# A nanobody against a tetratricopeptide repeat protein

A phenylalanine stood out from a helix near the target's N-terminus, amid a greasy patch bordered by acidic side chains. The target was a tetratricopeptide repeat protein, or possibly one domain of it, from an unclassified Candidatus Omnitrophota bacterium. Nothing here was measured: the structures were predicted, and each effect on binding reflects how a model judged the interface.

Target sequence: MTREETRDFEILFFERLVKENPNYIDALILLAEVYTKNGLYEKGLQIDKRLAKLKTEDPIVHYNLACSFALVGEKDEAIVALKKAIEFGYTDFEHLKQDQDFKALRDDPRFQSLLLGKLRKSPRRN

Starting nanobody: DVQLVESGGGLVNPGGSLRLSCAASGRTPRNYLMGWFRQAPGKEREFVVAILSIGGRYDAVSLEGRFTISRDNAKNTVYLQINSLRPEDTAVYYCASRGFTFTPPRGVEFGPDYWGQGTLVTVSS

A model of the two together, with the target as the first chain:
Amino acid sequence: MTREETRDFEILFFERLVKENPNYIDALILLAEVYTKNGLYEKGLQIDKRLAKLKTEDPIVHYNLACSFALVGEKDEAIVALKKAIEFGYTDFEHLKQDQDFKALRDDPRFQSLLLGKLRKSPRRN
Amino acid sequence: DVQLVESGGGLVNPGGSLRLSCAASGRTPRNYLMGWFRQAPGKEREFVVAILSIGGRYDAVSLEGRFTISRDNAKNTVYLQINSLRPEDTAVYYCASRGFTFTPPRGVEFGPDYWGQGTLVTVSS
Repeated sequence: MTREETRDFEILFFERLVKENPNYIDALILLAEVYTKNGLYEKGLQIDKRLAKLKTEDPIVHYNLACSFALVGEKDEAIVALKKAIEFGYTDFEHLKQDQDFKALRDDPRFQSLLLGKLRKSPRRN
Repeated sequence: DVQLVESGGGLVNPGGSLRLSCAASGRTPRNYLMGWFRQAPGKEREFVVAILSIGGRYDAVSLEGRFTISRDNAKNTVYLQINSLRPEDTAVYYCASRGFTFTPPRGVEFGPDYWGQGTLVTVSS
């Protein structure tokens, strides 16, 4: 099979699975990943929005939504989603700092403030 | 590596039924999507039925109710049952499998796609 046929196969599997199981969280996660790894960022964003409606307080879901907003160039929405992820308990700021999905936000002062504020919470004085 | 071997194809009359088998050998991942596709002459390969396995939970989706999928975990084999066969069901039927691992926070790491060699189903007209 050619590369294009392989991509169509992956998408076909998971699109059908999600069509028949529209609220299946793990299937939605799989479809979003297939879209995103194939550069279909707008379709991946649509799935991440659905996940955020189904799992409204899940920090990982909001983190991934922020990634998808960043990938399509929606900086304001990416920052809003990232703040929600932190509010709901996202704590891996080292991963956030290194995550290439936020490349377009690297020099955004709002993104830098989120990283800097959390890094300052490390106590040095007792 | 996984190897997939289909069997059970053959010539059948319209209205008949057929059960195809796909035996998997090698290391089977804990999480996988496994299913059946078909390709009629001159047509693109199309989805028929799949089973998603995550942590021992199985969810099946089919093109239509005439196609059902089942799994024998002890034999590492999935079955495609085709009922009410029609001439347009004539095709080579392929078993396919893909393993994956969830990698929070971002996503999923997919393993390679495995395909069988196919088994021919011919429905007489």

Residues are numbered sequentially along each chain, without an antibody scheme. All replacements were in the nanobody, and each mutant was built from the running best and compared with it.

## 1. D59E and R98G

D59E with R98G gave a large predicted loss. In CDR2, Asp59 had hydrogen-bonded to target Tyr24, while Arg98 in CDR3 had formed a salt bridge with target Glu10. Glycine cannot make that bridge, and glutamate reaches farther than aspartate, but the mutant could not be placed reliably enough to show what went missing.

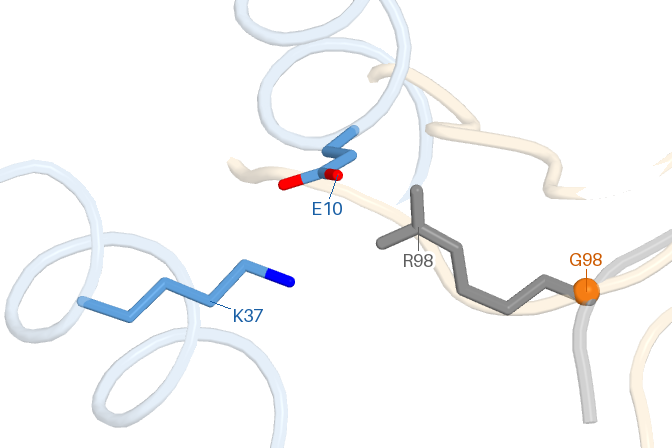
R98G, laid onto the earlier design's pose, with the old side chain gray, the new one orange and target Glu10 and Lys37 blue. In every panel, a dashed line is a polar contact in that particular model; a bond that most other predictions lack is treated as absent in the text.

## 2. L33N and I54F

Combining L33N and I54F brought a large predicted loss, with no dependable binding geometry. Leu33 in CDR1 had rested against target Phe13 and Phe14, and Ile54 in CDR2 against target Asp26. An amide is a poor substitute for leucine against aromatic rings, though the bulkier Phe54 may also have interfered.

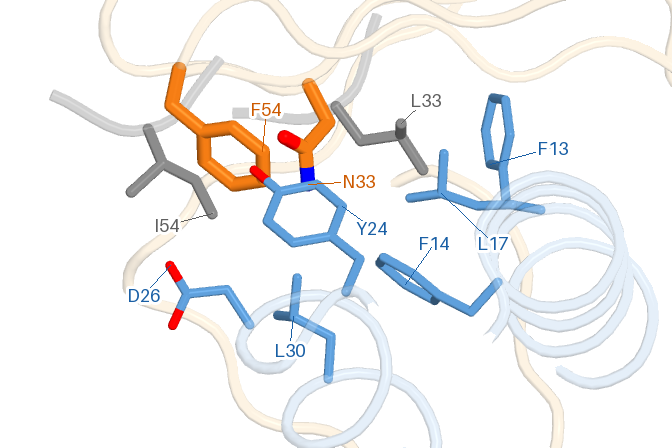
L33N and I54F, laid onto the earlier design's pose, near target Phe13, Phe14 and Asp26.

## 3. D59I and F102V

The D59I and F102V mutant showed a clear predicted loss. Ile59 still touched target Tyr24 but could not hydrogen-bond to it. In CDR3, Phe102 had covered target Asp26 and Ile29, whereas the shorter valine made no lasting contact. Either change could have contributed.

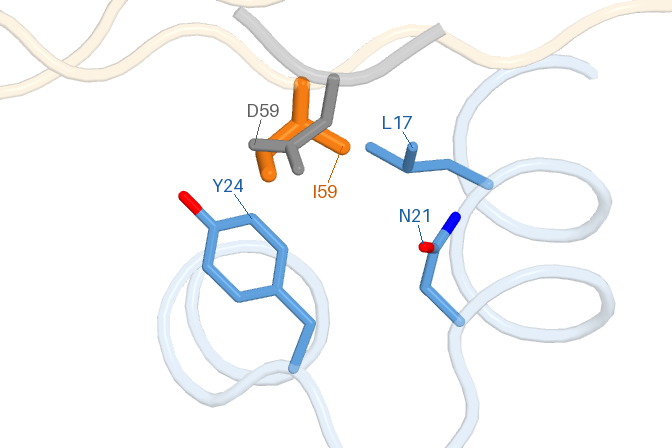
D59I beside target Leu17, Asn21 and Tyr24.

## 4. L33I and P105N

L33I and P105N produced a clear predicted gain. Ile33 kept target Phe13 and exchanged Phe14 for Phe9, while the nanobody's Leu52 gained contact with target Phe13 and Phe14. In CDR3, Pro105 had nestled among target Ile60, Tyr63, Tyr90 and His95; Asn105 kept His95 and hydrogen-bonded to target Asp92. Hydrophobic repacking, the new polar contact or both may have helped. This mutant became the running best.

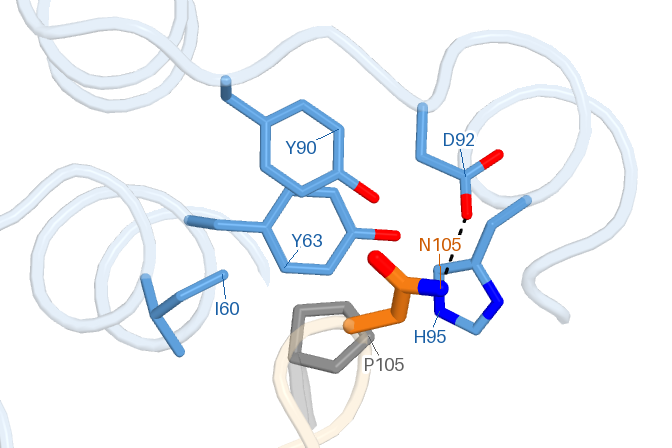
P105N among target Ile60, Tyr63, Tyr90, Asp92 and His95.

## 5. I51L and G107S

With I51L and G107S, predicted binding was essentially unchanged, and neither was retained. Position 51 in CDR2 only grazed target Phe13 with either side chain. In CDR3, Ser107 brushed target Glu33 where glycine had made no lasting contact. Both positions seemed peripheral.

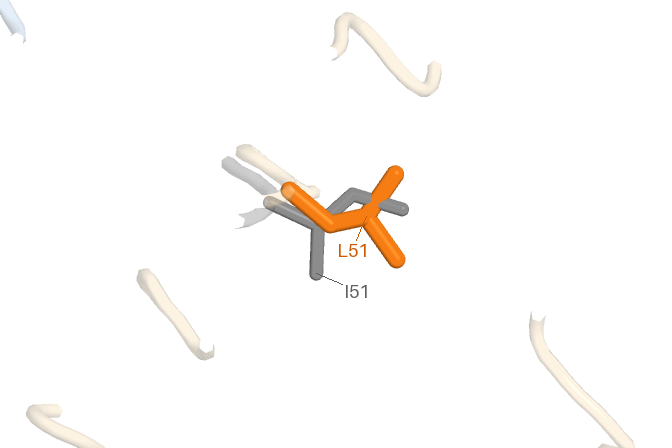
I51L, with no target residue near enough to be drawn.

## 6. L52P and V108A

A large predicted loss followed L52P and V108A. Leu52 in CDR2 had spanned target Phe13, Phe14 and Leu30; proline met only target Leu17. Val108 in CDR3 had touched target Ile29, Leu30 and Glu33, and alanine kept just Glu33. Both replacements uncovered hydrophobic surface, a plausible cause, and proline may also have strained the backbone.

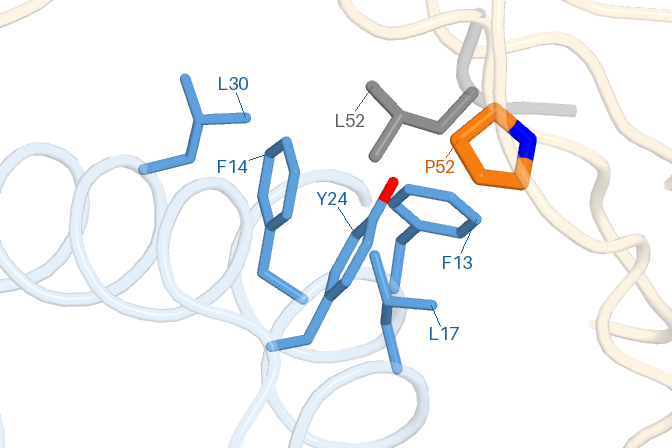
L52P near target Phe13, Phe14, Leu17 and Leu30.

## 7. D59V and F100K

Pairing D59V with F100K led to a large predicted loss and left the complex poorly defined. Asp59 had contacted target Leu17 and hydrogen-bonded to Tyr24, and Phe100 in CDR3 had leaned on target Leu30. Valine cannot make that bond, and lysine would bring charge to a nonpolar contact. Their effects could not be separated.

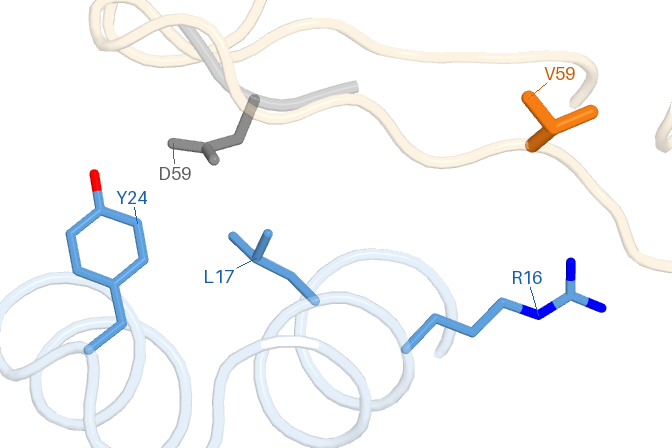
D59V, laid onto the earlier design's pose, near target Arg16, Leu17 and Tyr24.

## 8. I33K and L52N

I33K together with L52N caused a large predicted loss, and no convincing arrangement emerged. Between them, Ile33 and Leu52 had covered target Phe9, Phe13, Phe14 and Leu30. Burying a charge and an amide there would probably cost hydration with little in return.

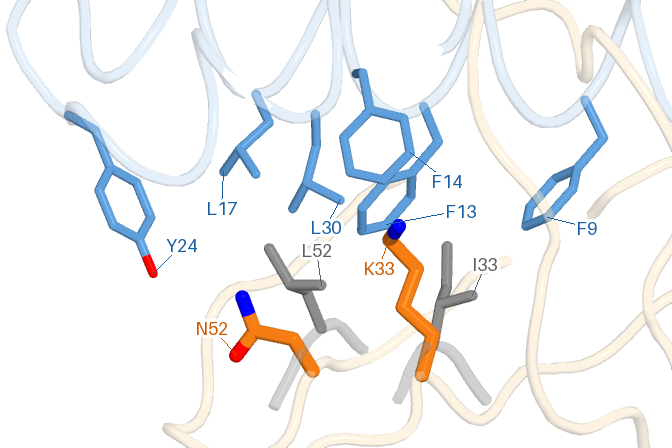
I33K and L52N, laid onto the earlier design's pose, near target Phe9, Phe13, Phe14 and Leu30.

## 9. I54E and F100V

For I54E and F100V, the result was a large predicted loss. Glu54 remained against target Asp26, as isoleucine had, but now put like charges together. Val100 preserved the contact with target Leu30, although the nanobody's Phe102 lost target Ile29. Repulsion was a likely contributor, and the smaller side chain at 100 may have added to it.

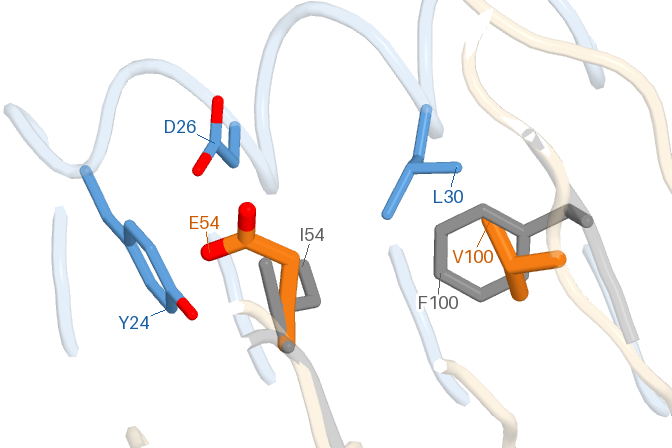
I54E and F100V beside target Tyr24, Asp26 and Leu30.

## 10. G107A and F110M

G107A and F110M made no appreciable difference to predicted binding and were not kept. Alanine, like glycine, stayed clear of the target. Phe110 in CDR3 had lain against target Leu30, Glu33 and Val34, while methionine only skimmed target Glu10 and Leu30. The contacts did not explain why this thinner packing was tolerated.

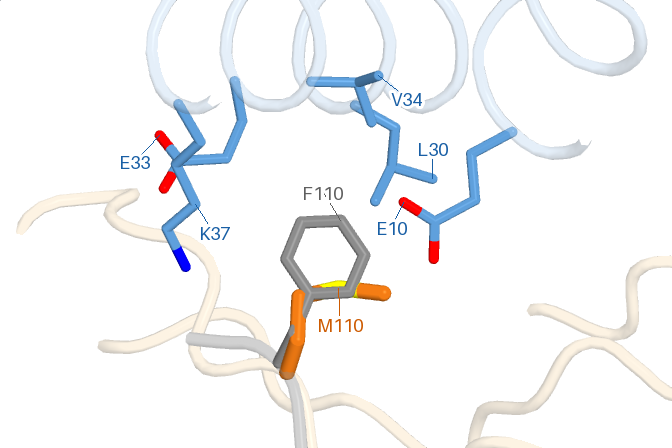
F110M near target Glu10, Leu30, Glu33 and Val34.

## 11. P104M and V108R

The prediction for P104M with V108R was a clear loss. Position 104 in CDR3 merely brushed target Ile60 before and after. Arg108 gave up valine's contacts with target Ile29 and Leu30 and only grazed Glu33, forming no salt bridge. The nanobody's Leu52 also lost target Leu30, suggesting that poorer hydrophobic coverage was involved.

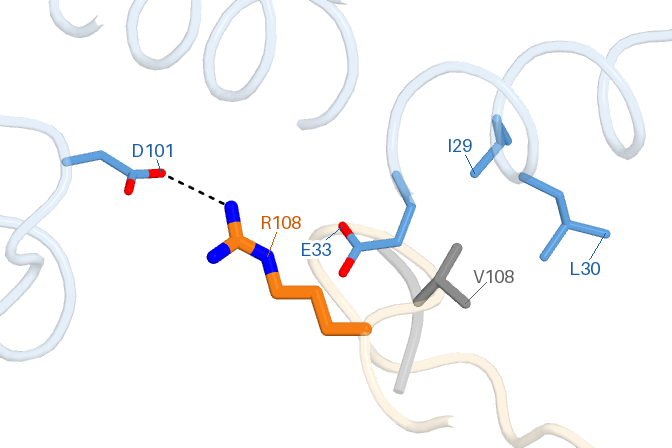
V108R near target Ile29, Leu30, Glu33 and Asp101.

## 12. S53N and P104T

S53N and P104T left predicted binding about level, so the running best stood. Position 53 in CDR2 had no lasting target contact either way, and Thr104 skimmed target Ile60 as proline had. The hydrogen bond from Asn105 to target Asp92 disappeared, suggesting it was dispensable.

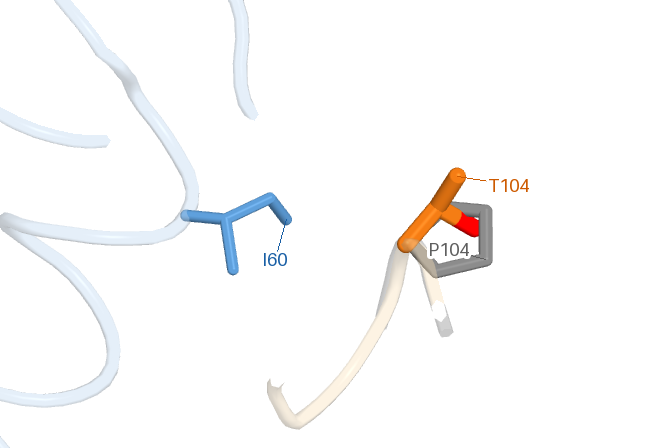
P104T beside target Ile60.

## 13. R98H and N105M

Introducing R98H and N105M gave a clear predicted loss. His98 hydrogen-bonded to target Glu10 in place of arginine's salt bridge. Met105 lay against target Tyr90 and His95, abandoning Asp92. Since the Asp92 bond had seemed dispensable, the weaker electrostatic pairing at 98 was a reasonable suspect, though it was not isolated.

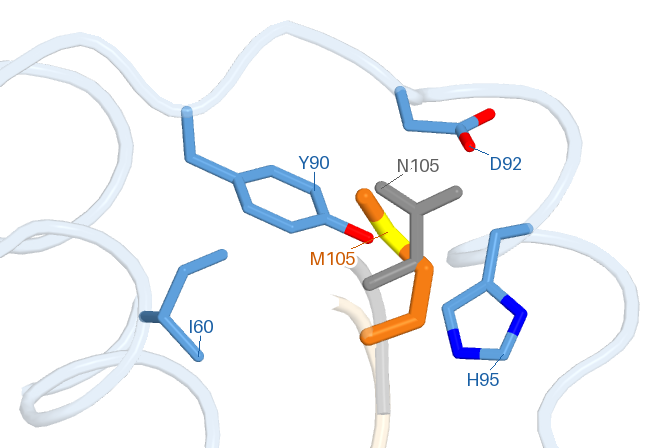
N105M among target Ile60, Tyr90, Asp92 and His95.

## 14. I33L and L52H

I33L plus L52H yielded a large predicted loss, without a trustworthy model of the complex. Ile33 had touched target Phe9 and Phe13, and Leu52 target Phe13, Phe14 and Leu30. Leucine at 33 had been accommodated in the starting design, so suspicion fell mainly on the polar histidine ring entering this hydrophobic patch.

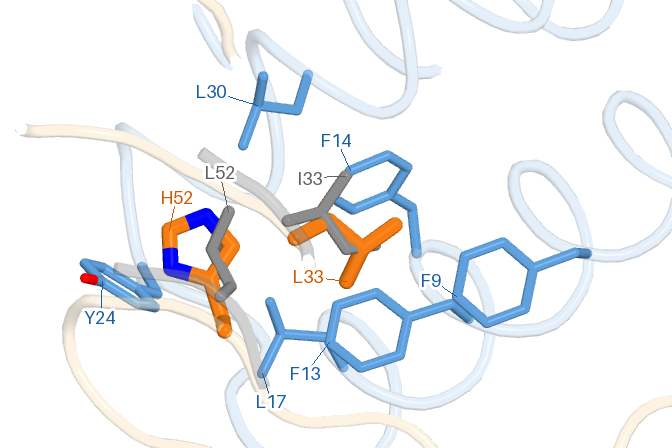
I33L and L52H near target Phe9, Phe13, Phe14 and Leu30.

## 15. T103G and F110W

T103G and F110W delivered a large predicted gain. Position 103 in CDR3 made no lasting target contact before or after. Compared with phenylalanine, Trp110 kept target Leu30, traded Val34 for Phe14 and hydrogen-bonded to Glu33. An indole suits such a boundary, offering both a broad nonpolar face and an NH donor, though glycine may also have relaxed the loop.

Elsewhere, the nanobody's Arg57 and Arg106 gained hydrogen bonds to target Asn21 and Thr36, respectively, while the bonds to target Tyr24 and Asp92 lapsed. This mutant became the running best.

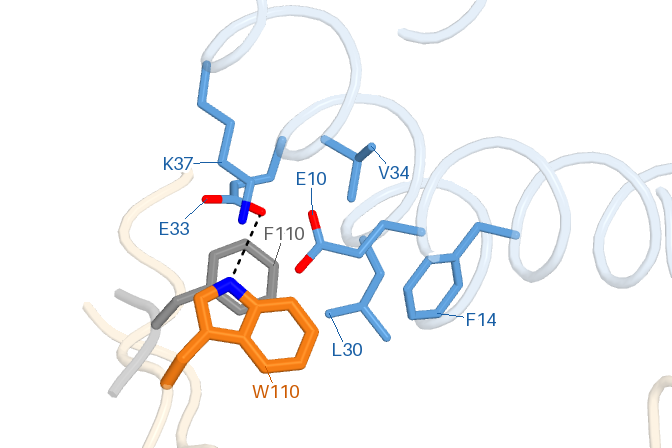
F110W near target Phe14, Leu30, Glu33 and Val34.

## 16. P29S and W110F

With P29S and W110F came a large predicted loss. Position 29 in CDR1 stayed off the target with either residue. Phe110 returned to target Leu30, Glu33 and Val34, surrendering the Phe14 contact and the hydrogen bond. Gly103 was still present, which pointed to tryptophan as the source of the earlier gain, although an indirect effect of Ser29 could not be excluded.

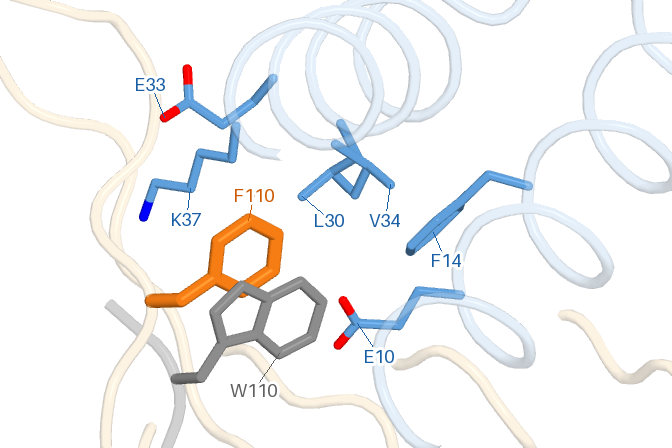
W110F near target Phe14, Leu30, Glu33 and Val34.

## What the predictions favored

The best design overall was mutant 15, carrying L33I, T103G, P105N and F110W. It showed a large predicted gain over the start and a confidently modelled interface.

Final nanobody: DVQLVESGGGLVNPGGSLRLSCAASGRTPRNYIMGWFRQAPGKEREFVVAILSIGGRYDAVSLEGRFTISRDNAKNTVYLQINSLRPEDTAVYYCASRGFTFGPNRGVEWGPDYWGQGTLVTVSS

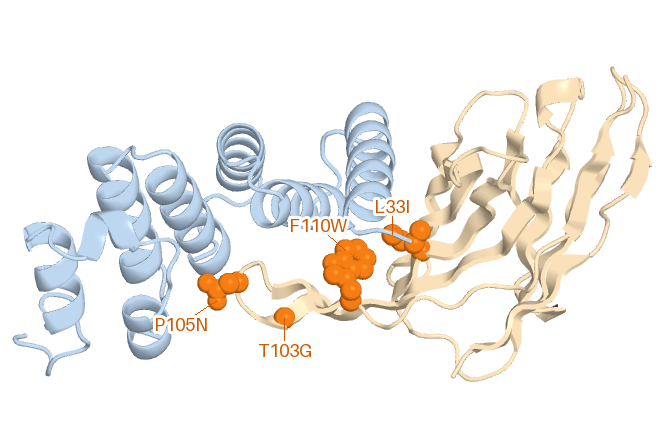
The final complex, with the target pale blue, the nanobody pale orange and side chains that differ from the start as orange spheres.

The predictions favored hydrophobic coverage of target Phe9, Phe13, Phe14 and Leu30. The nanobody supplied it through aliphatic Ile33, Leu52 and Val108, aromatic Phe100 and Phe102, and framework Phe37 and Phe47. Tryptophan was preferred at 110, where it could both cover hydrophobic surface and hydrogen-bond to target Glu33.

At the acidic border, the nanobody's Arg98 paired with target Glu10, and its Arg106, never varied, with target Asp48. Every mutant replacing Asp59 showed a predicted loss, yet its bond to target Tyr24 was absent from the best design, leaving its role uncertain. Nanobody positions 51, 53, 104 and 107 tolerated modest changes.

Because replacements came in pairs, individual assignments remained inferences. On that basis, the predictions argued against polar or charged side chains at nanobody positions 33 and 52, proline at 52, lysine at 100, trimming 102 or 108, arginine at 108, giving up Arg98, and an acid at 54 facing target Asp26.